# Tuning a nanobody against a DUF4936 protein

The starting design is a 125-residue nanobody that sits across a helix and a neighbouring strand of its target, a DUF4936 domain-containing protein from Betaproteobacteria.

Target: MQTLFVYYKLPVTEHDKWRPQVEAFQNELRQKWSGLSTSLMQRPEATPEGIETWMEIYSHEKGVTQEIMDSIAALAIAHGLPPKRMAEFFIPLR

Starting nanobody: QVQLVESGGGSVQAGGSLRLSCAASGSSVSSYIVGWFRQAPGKEREGVAALIPRSQSAYYANSVKGRFTVSLDNAKNTVYLQMNSLKPEDTALYYCAAFVLKRGGPTPLDDHEYWGQGTQVTVSA

Predicted structure:
Amino acid sequence: MQTLFVYYKLPVTEHDKWRPQVEAFQNELRQKWSGLSTSLMQRPEATPEGIETWMEIYSHEKGVTQEIMDSIAALAIAHGLPPKRMAEFFIPLR
Amino acid sequence: QVQLVESGGGSVQAGGSLRLSCAASGSSVSSYIVGWFRQAPGKEREGVAALIPRSQSAYYANSVKGRFTVSLDNAKNTVYLQMNSLKPEDTALYYCAAFVLKRGGPTPLDDHEYWGQGTQVTVSA
């Protein structure tokens, strides 16, 4: 089962700006993809320079397929989400 | 590697229409996610639309929904952005970009690995 992690950095001063936009984005994805689970997390502390790190987590009972991953990337373009988004796939330890 | 060339920009009056083309060469555009972006002077570049060619699924920014449509012509290896009911706020340099999503390690999702040169759209009141 593949799980998708999407992460990026943003200034603490923009936290309240971005949070509702990312939450709306994840809600739209859950409406499109039955059985998709989403989470939105952050590192516990910002850097001394005032930079937060956020983590979006996507999972599905059958794994995050290429079709779902493509939807996440394409919809992010249309929503204007926080830039410099990095993605990684992980599976359960074998 | 894919190369992208935008065309179809120009000047129109508000309410008019333009169709932008993003012609791809070097590889099939269907191997990528194609995004349309725009940048007005003094503003940050923003995404306006995205197309997943393999499924032909399209997504739009709220500011352009109902007015802009993306489409694919596989035979010409070209993605189009049809812009209707244009407003002065749509004035910008428009870019297409192709993204490759990888599963083997960290992948930038908004990396500009393959970008066109841009085509200017000017909408007068």
């Amino acid at each position: 089962m593949q799980t998708l992690f999407v992460y990026y950095k943003l200034p603490v001063t923009e936290h309240d700006k971005w949070r509702p936009q990312v939450e709306a984005f994840q809600n739209e994805l859950r409406q499109k993809w039955s059985g998709l689970s989403t989470s939105l997390m952050q590192r516990p502390e910002a850097t001394p320079e005032g930079i937060e790190t956020w983590m979006e987590i996507y999972s599905h009972e059958k794994g995050v397929t290429q079709e779902i991953m493509d939807s996440i990337a394409a919809l992010a373009i249309a929503h204007g989400l926080p830039p410099k988004r990095m993605a990684e796939f992980f599976i359960p330890l074998r | 590697q894919v190369q992208l060339v935008e065309s179809g920009g120009g000047s129109v009056q508000a309410g008019g229409s333009l169709r932008l083309s993003c012609a791809a060469s070097g590889s099939s555009v269907s191997s990528y996610i194609v995004g349309w972006f725009r940048q007005a002077p003094g503003k940050e570049r923003e995404g306006v639309a995205a197309l997943i060619p393999r499924s032909q699924s399209a997504y739009y920014a709220n500011s352009v929904k109902g007015r802009f449509t993306v489409s694919l012509d596989n035979a010409k290896n070209t993605v189009y952005l049809q812009m209707n009911s244009l407003k002065p706020e749509d004035t910008a340099l428009y870019y297409c970009a192709a993204f490759v999503l990888k599963r083997g390690g960290p992948t930038p999702l908004d990396d500009h690995e393959y970008w066109g040169q841009g085509t200017q759209v000017t909408v007068s009141a």

Numbering is sequential along each chain. The binder's Ile33 (CDR1), Phe37 (framework), and Ala50, Ile52 and Tyr59 (CDR2) cover the target helix around Asp70, Ala74 and Ile77. CDR3 adds Phe99 and Leu101 on that helix, then follows the strand, making backbone hydrogen bonds with target Arg85 and Ala87. All structures and changes in binding here are predictions, not measurements.

## Trial 1: Pro106Val, Asp110Glu

These two CDR3 mutations leave predicted affinity about the same. Valine takes over proline's contact with target Glu88. The longer Glu110 gives up aspartate's hydrogen bond to the target Lys84 backbone, suggesting that bond is dispensable. Neither is kept.

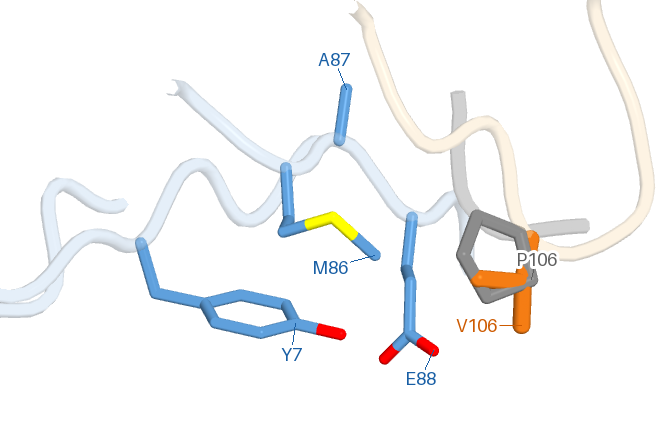
Pro106Val near target Met86 and Glu88, with the old side chain gray, the new one orange and target residues blue. Here and below, any dashes link polar atoms that lie close in one sampled model; a bond that most other predictions lack is treated as absent in the text.

## Trial 2: Ile33Met, Leu109Trp

This pair is expected to reduce affinity and is dropped. Met33 trades target Asp70 for Ala73 and Ile77. Trp109 reaches target Met69 and Ala73 but loses the backbone bond to Arg85, so its bulk may disturb the strand pairing.

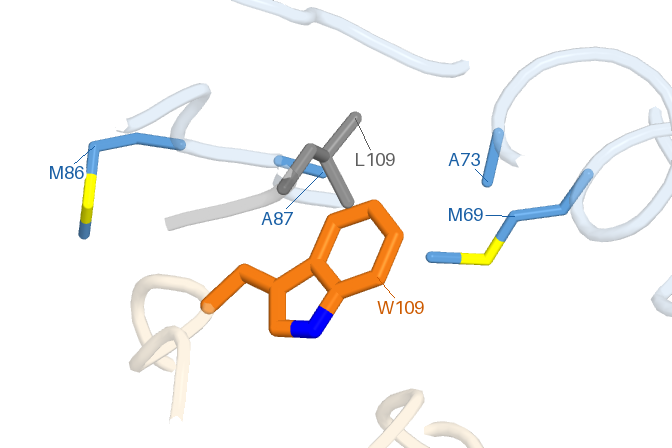
Leu109Trp among target Met69, Ala73 and Ala87, with the old binder laid onto the new pose.

## Trial 3: Ser28Thr, Ile33Val

With these CDR1 mutations the modelled interface improves, giving a new working design. Position 28 has no stable contact before or after, and the smaller Val33 still rests on target Asp70 and Ala74. The contacts do not explain the gain.

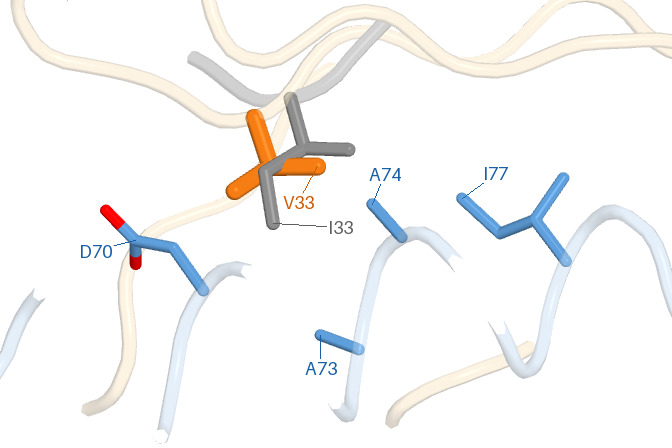
Ile33Val beside target Asp70 and Ala74.

## Trial 4: Ala50Leu, Ile52Leu, Arg103Ile, Leu109Phe

The modelled interface deteriorates, and the set is discarded. Leu50 meets target Ala78 instead of Ala74 and Ile77, while Leu52, Ile103 and Phe109 each pick up helix contacts. The pose shifts and binder Tyr59 leaves target Ala74, possibly because of crowding.

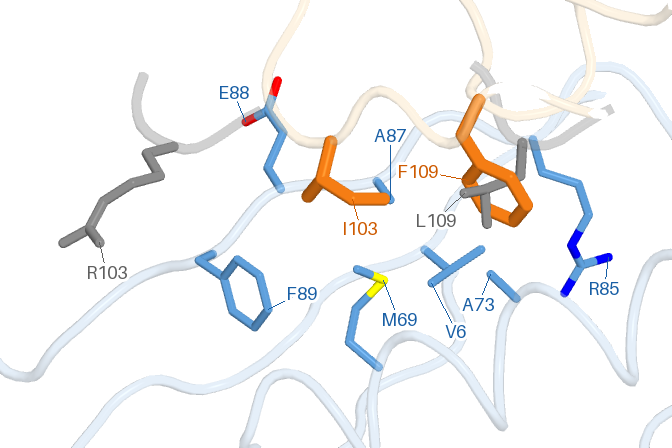
Leu109Phe and Arg103Ile near target Met69, Ala73, Ala87 and Phe89.

## Trial 5: Arg103Pro, Gly105Tyr, Pro106Asn, Thr107Gly

Together these are expected to enhance affinity, and all enter the working design. Pro103 lies against target Met69 rather than Phe89, Tyr105 only grazes the strand, and Gly107 preserves the backbone bond to target Ala87. New hydrogen bonds join Asn106 to the target Phe89 backbone, and the binder's Leu101 backbone to target Gln66. Relocating rigid proline and flexible glycine may help the loop settle.

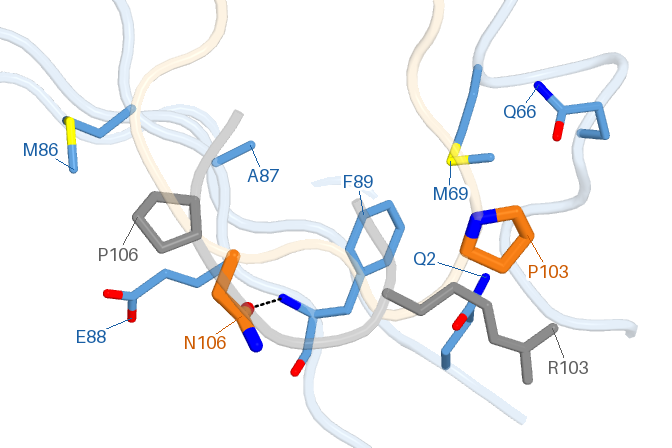
Pro106Asn and Arg103Pro with target Met69, Glu88 and Phe89.

## Trial 6: Phe99Val, Pro103Glu, Gly104Gln, Gly107Asn

Expected affinity hardly moves, so the working design stays. Val99 has less contact with target Ile77, and Glu103 approaches the like-charged target Glu88. In the shifted pose, Gln104 takes over position 107's backbone bond to target Ala87, which may compensate.

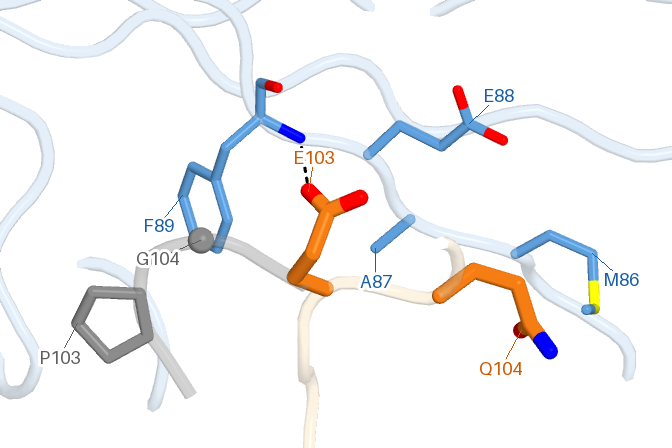
Pro103Glu and Gly104Gln along target Met86 to Phe89, with the old binder laid onto the new pose.

## Trial 7: Tyr59Met, Asn106His, Gly107Leu, Pro108Met

Predicted affinity falls, and none is retained. Met59 still covers target Ala74 and Leu75 but lacks tyrosine's hydrogen bond to Lys32. Met108 only skims the strand, and CDR3 loses its bonds to the backbone of target Arg85, Ala87 and Phe89.

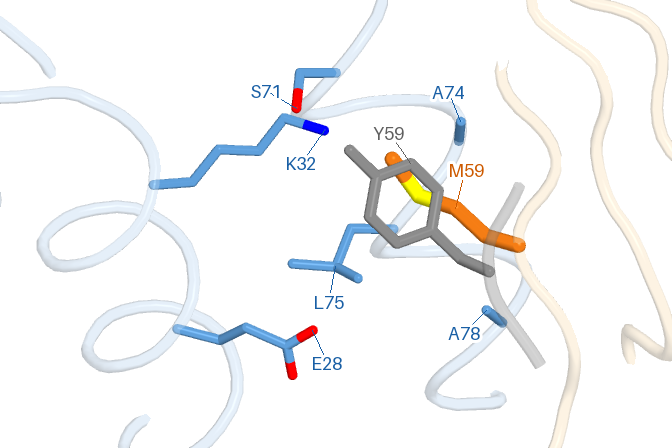
Tyr59Met near target Lys32, Ala74 and Leu75.

## Trial 8: Ile52Val, Lys102Arg, Pro103Val, Gly104Leu

This combination is expected to reduce affinity and is set aside. The shorter Val52 no longer reaches target Ala74, Val103 swaps target Met69 for Phe89, and Arg102 and Leu104 find no lasting partner. Binder Asn106 and Gly107 also lose their hydrogen bonds to the strand, though Leu109 gains one.

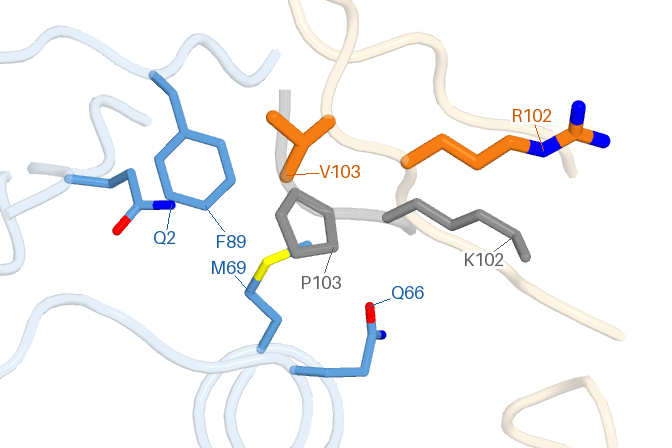
Pro103Val and Lys102Arg near target Gln66, Met69 and Phe89.

## Trial 9: Tyr59Asp, Gly107Ser

Here the modelled interface deteriorates, so neither is kept. Asp59 forms a salt bridge with target Lys32, but loses the ring's contact with Ala74 and sits near Glu28, which probably repels it. Ser107 maintains the backbone bond, while neighbouring Asn106 lets go of the strand.

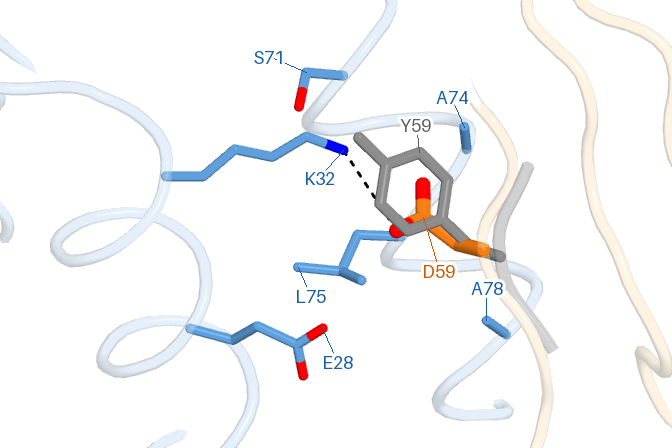
Tyr59Asp near target Glu28, Lys32 and Leu75.

## Trial 10: Ser57Asp, Lys102Gln, Tyr105Pro, Asn106Ser

No clear change in affinity is predicted, and the working design stands. Asp57 makes a salt bridge to target Lys32 where serine had no partner. The three new CDR3 residues make no lasting contact and the backbone bond to target Arg85 goes, perhaps cancelling a gain.

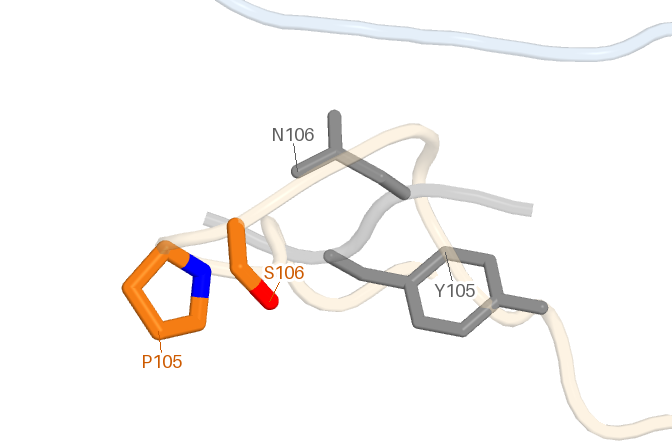
Asn106Ser and Tyr105Pro, with the old binder laid onto the new pose and no target residue close enough to draw.

## Trial 11: Val29Leu, Ser57Asp, Pro108Lys, Leu109Val

The modelled interface improves, and this becomes the working design. Asp57 again pairs with target Lys32, and Lys108 replaces proline's contact on target Met86 with a salt bridge to Glu88. Val109 leaves target Arg85 to lie against Met69, Ala87, Glu88 and Phe89, as binder Gly107 moves its backbone bond from target Ala87 to Phe89. Position 29 stays out of contact. Matched charges and the new strand pairing plausibly share the credit.

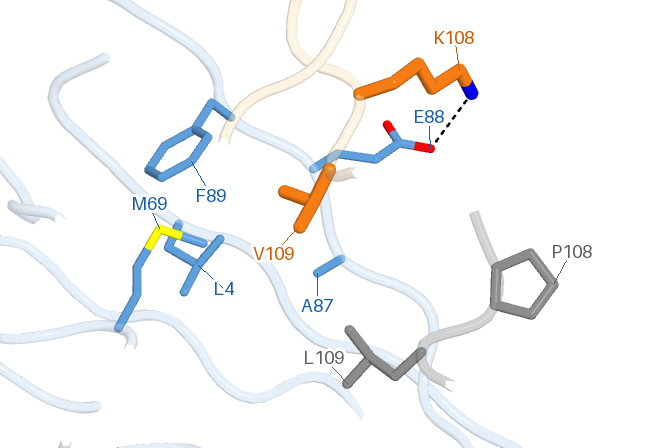
Leu109Val and Pro108Lys with target Met69, Glu88 and Phe89, the old binder laid onto the new pose.

## Trial 12: Asp57Thr, Tyr59Leu, Lys102Leu, Val109Gly

These mutations are expected to reduce affinity and are dropped. Thr57 and Leu59 abandon both polar links to target Lys32, and Gly109 has no side chain to pack. Leu102 finds hydrophobic partners, including target Leu4 and Met69, but the pose shifts and the salt bridge to target Glu88 breaks.

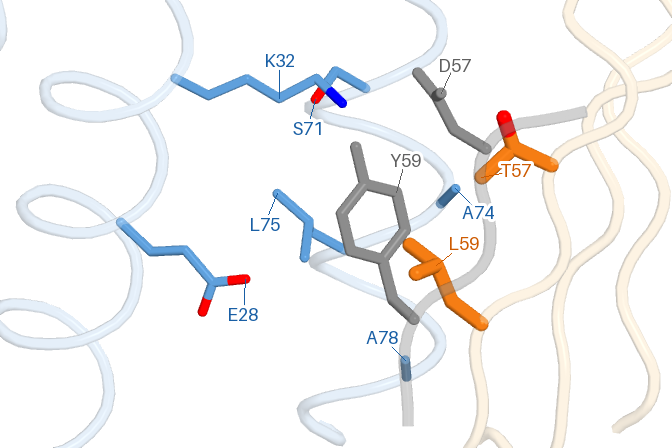
Tyr59Leu and Asp57Thr near target Lys32, Ala74 and Leu75.

## Trial 13: Val33Leu, Ile52Lys, Tyr59Ile, Asp111Trp

The modelled interface deteriorates sharply, and nothing carries forward. Lys52 brings positive charge near target Lys32, which loses its bonds to binder positions 57 and 59. Leu33 slips off target Asp70, and Trp111's new contact with target Ala73 apparently cannot compensate.

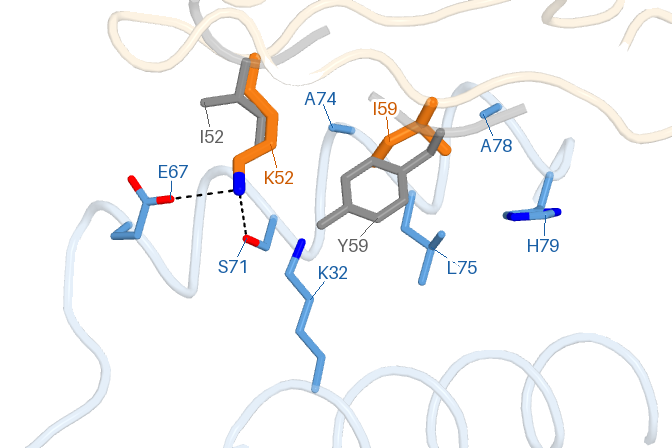
Tyr59Ile and Ile52Lys around target Lys32, Ser71 and Ala74.

## Trial 14: Asp57Asn, Tyr59Phe, Leu101Pro, Gly107His

A large drop in predicted affinity rules this set out. Asn57 lacks the charge and Phe59 the hydroxyl that engaged target Lys32. Pro101 keeps the backbone bond to target Gln66, but His107 loses the one to target Phe89, and the salt bridge to target Glu88 disappears.

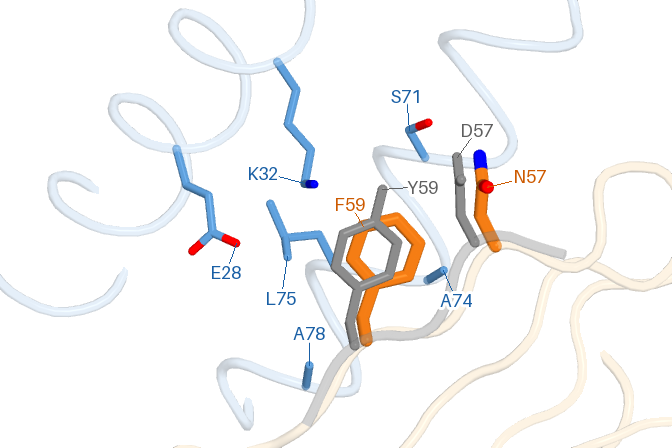
Tyr59Phe and Asp57Asn near target Lys32 and Leu75.

## Trial 15: Leu101Ile, Asp111Thr

The modelled interface is about as good as before, and the pair is not adopted. Ile101 retains the bond to target Gln66, which uses only its backbone, and adds contact with target Met69 and Ala73. Thr111 sheds a marginal touch on target Lys84 and Arg85.

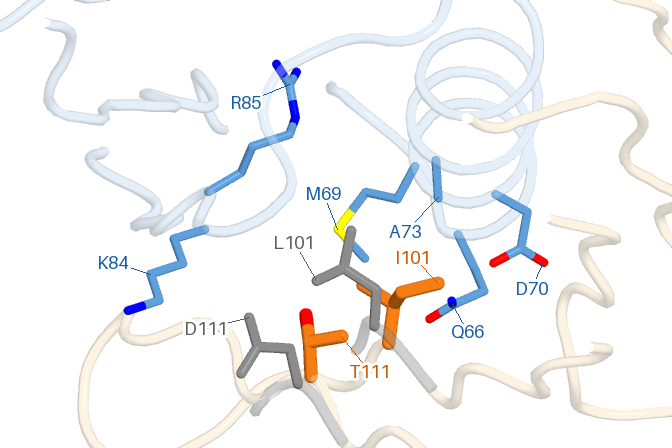
Leu101Ile and Asp111Thr with target Gln66, Met69, Lys84 and Arg85.

## Trial 16: Ile52Arg, Phe99Tyr, Gly107Tyr, Lys108Ile

This set is expected to reduce affinity greatly and is discarded. Tyr99 stays on target Ile77, but Arg52 puts a like charge beside target Lys32. Tyr107 and Ile108 forfeit the backbone bond to target Phe89 and the salt bridge to Glu88, so both contact patches probably suffer.

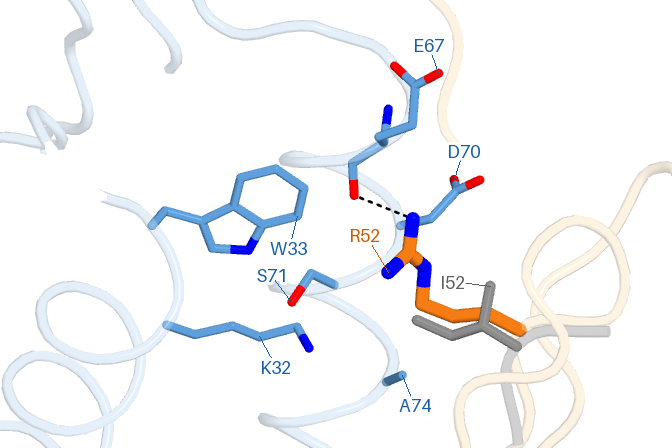
Ile52Arg among target Lys32, Glu67, Asp70 and Ala74.

## Trial 17: Val33His, Tyr59Phe, Pro103Tyr, Lys108Trp

With these aromatic substitutions the modelled interface deteriorates markedly, and the working design stays. His33 loses target Ala73 and Ala74, and Phe59 cannot hydrogen-bond to target Lys32. Tyr103 and Trp108 find new bonds to target Asp70 and Ala87, but in the shifted pose the salt bridges to target Lys32 and Glu88 give way to others elsewhere.

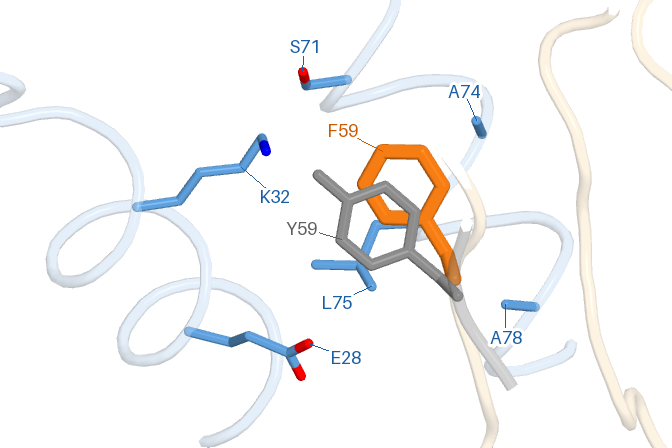
Tyr59Phe beside target Lys32, Ser71, Ala74 and Leu75.

## Trial 18: Ala50Trp, Asp57Trp

Predicted affinity falls steeply, and both are rejected. Trp57 touches target Lys32 but cannot form a salt bridge. Trp50 adds contact with target Ala78 and a hydrogen bond to the Ala74 backbone, yet may be too bulky where alanine already reaches the helix.

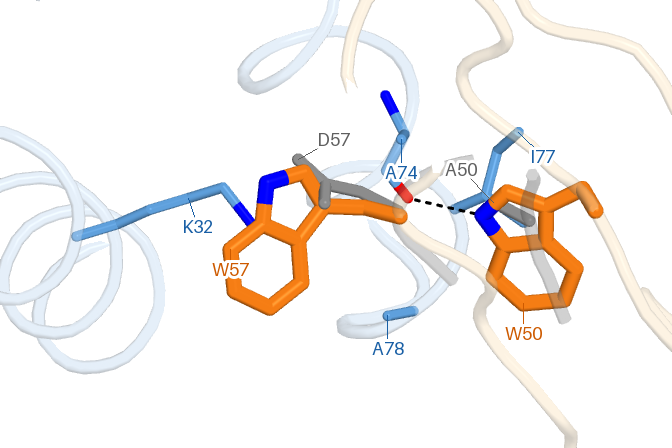
Ala50Trp and Asp57Trp with target Lys32, Ala74, Ile77 and Ala78.

## Trial 19: Val33Ile, Ala50Val, Leu101Lys, Lys108Phe

These are expected to reduce affinity substantially and are not kept. The larger Ile33 and Val50 extend to target Ile77 and Ala78, respectively. Lys101 loses the backbone bond to target Gln66, and Phe108 exchanges the salt bridge with target Glu88 for contact with Met86.

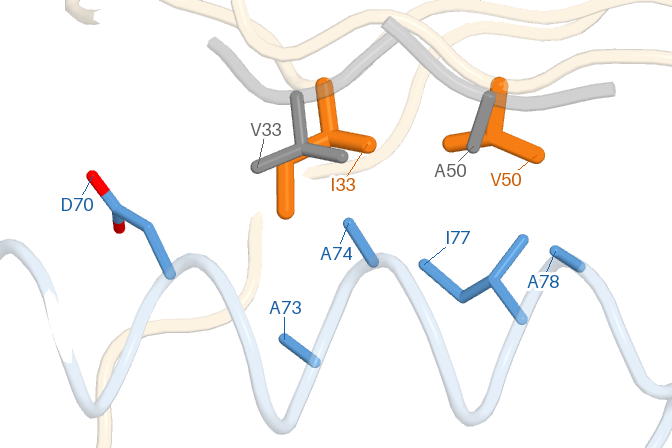
Val33Ile and Ala50Val against target Ala74, Ile77 and Ala78.

## The resulting design and what the target favors

The best design comes from trial 11, with a modelled interface far better than the starting one. It carries Ser28Thr, Val29Leu, Ile33Val, Ser57Asp, Arg103Pro, Gly105Tyr, Pro106Asn, Thr107Gly, Pro108Lys and Leu109Val.

Final nanobody: QVQLVESGGGSVQAGGSLRLSCAASGSTLSSYVVGWFRQAPGKEREGVAALIPRSQDAYYANSVKGRFTVSLDNAKNTVYLQMNSLKPEDTALYYCAAFVLKPGYNGKVDDHEYWGQGTQVTVSA

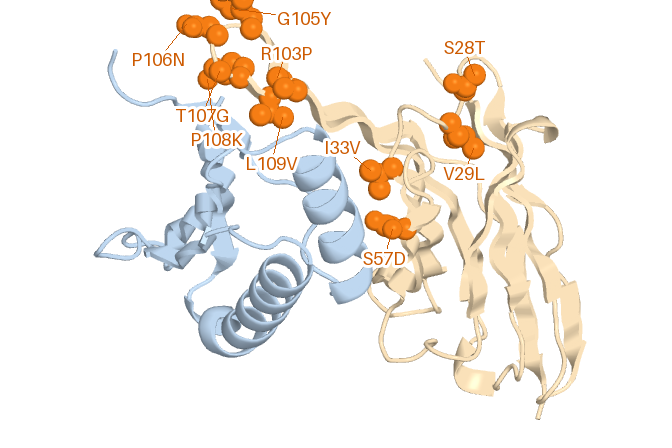
The final complex, target pale blue and binder pale orange, with side chains that differ from the start as orange spheres.

Against the target helix, the predictions favor compact hydrophobic side chains: binder Val33, Ala50 and Ile52 around target Ala74, with binder Phe37 and Phe99 covering target Ile77. At target Lys32 they favor an acid at binder position 57 and tyrosine at 59, which supplies both a ring for packing and a hydroxyl for bonding.

Along the strand, they favor Gly107 pairing with the target Phe89 backbone, a positive Lys108 facing target Glu88, and modest hydrophobic residues, Pro103 and Val109, against target Phe89. The binder's Leu101 backbone ties the loop to target Gln66.

The predictions argue against extra bulk at binder positions 33 and 50, positive charge at 52, replacing Tyr59, and trading either salt bridge for more packing. Because every trial combines mutations, these preferences are inferred from recurring patterns rather than isolated effects.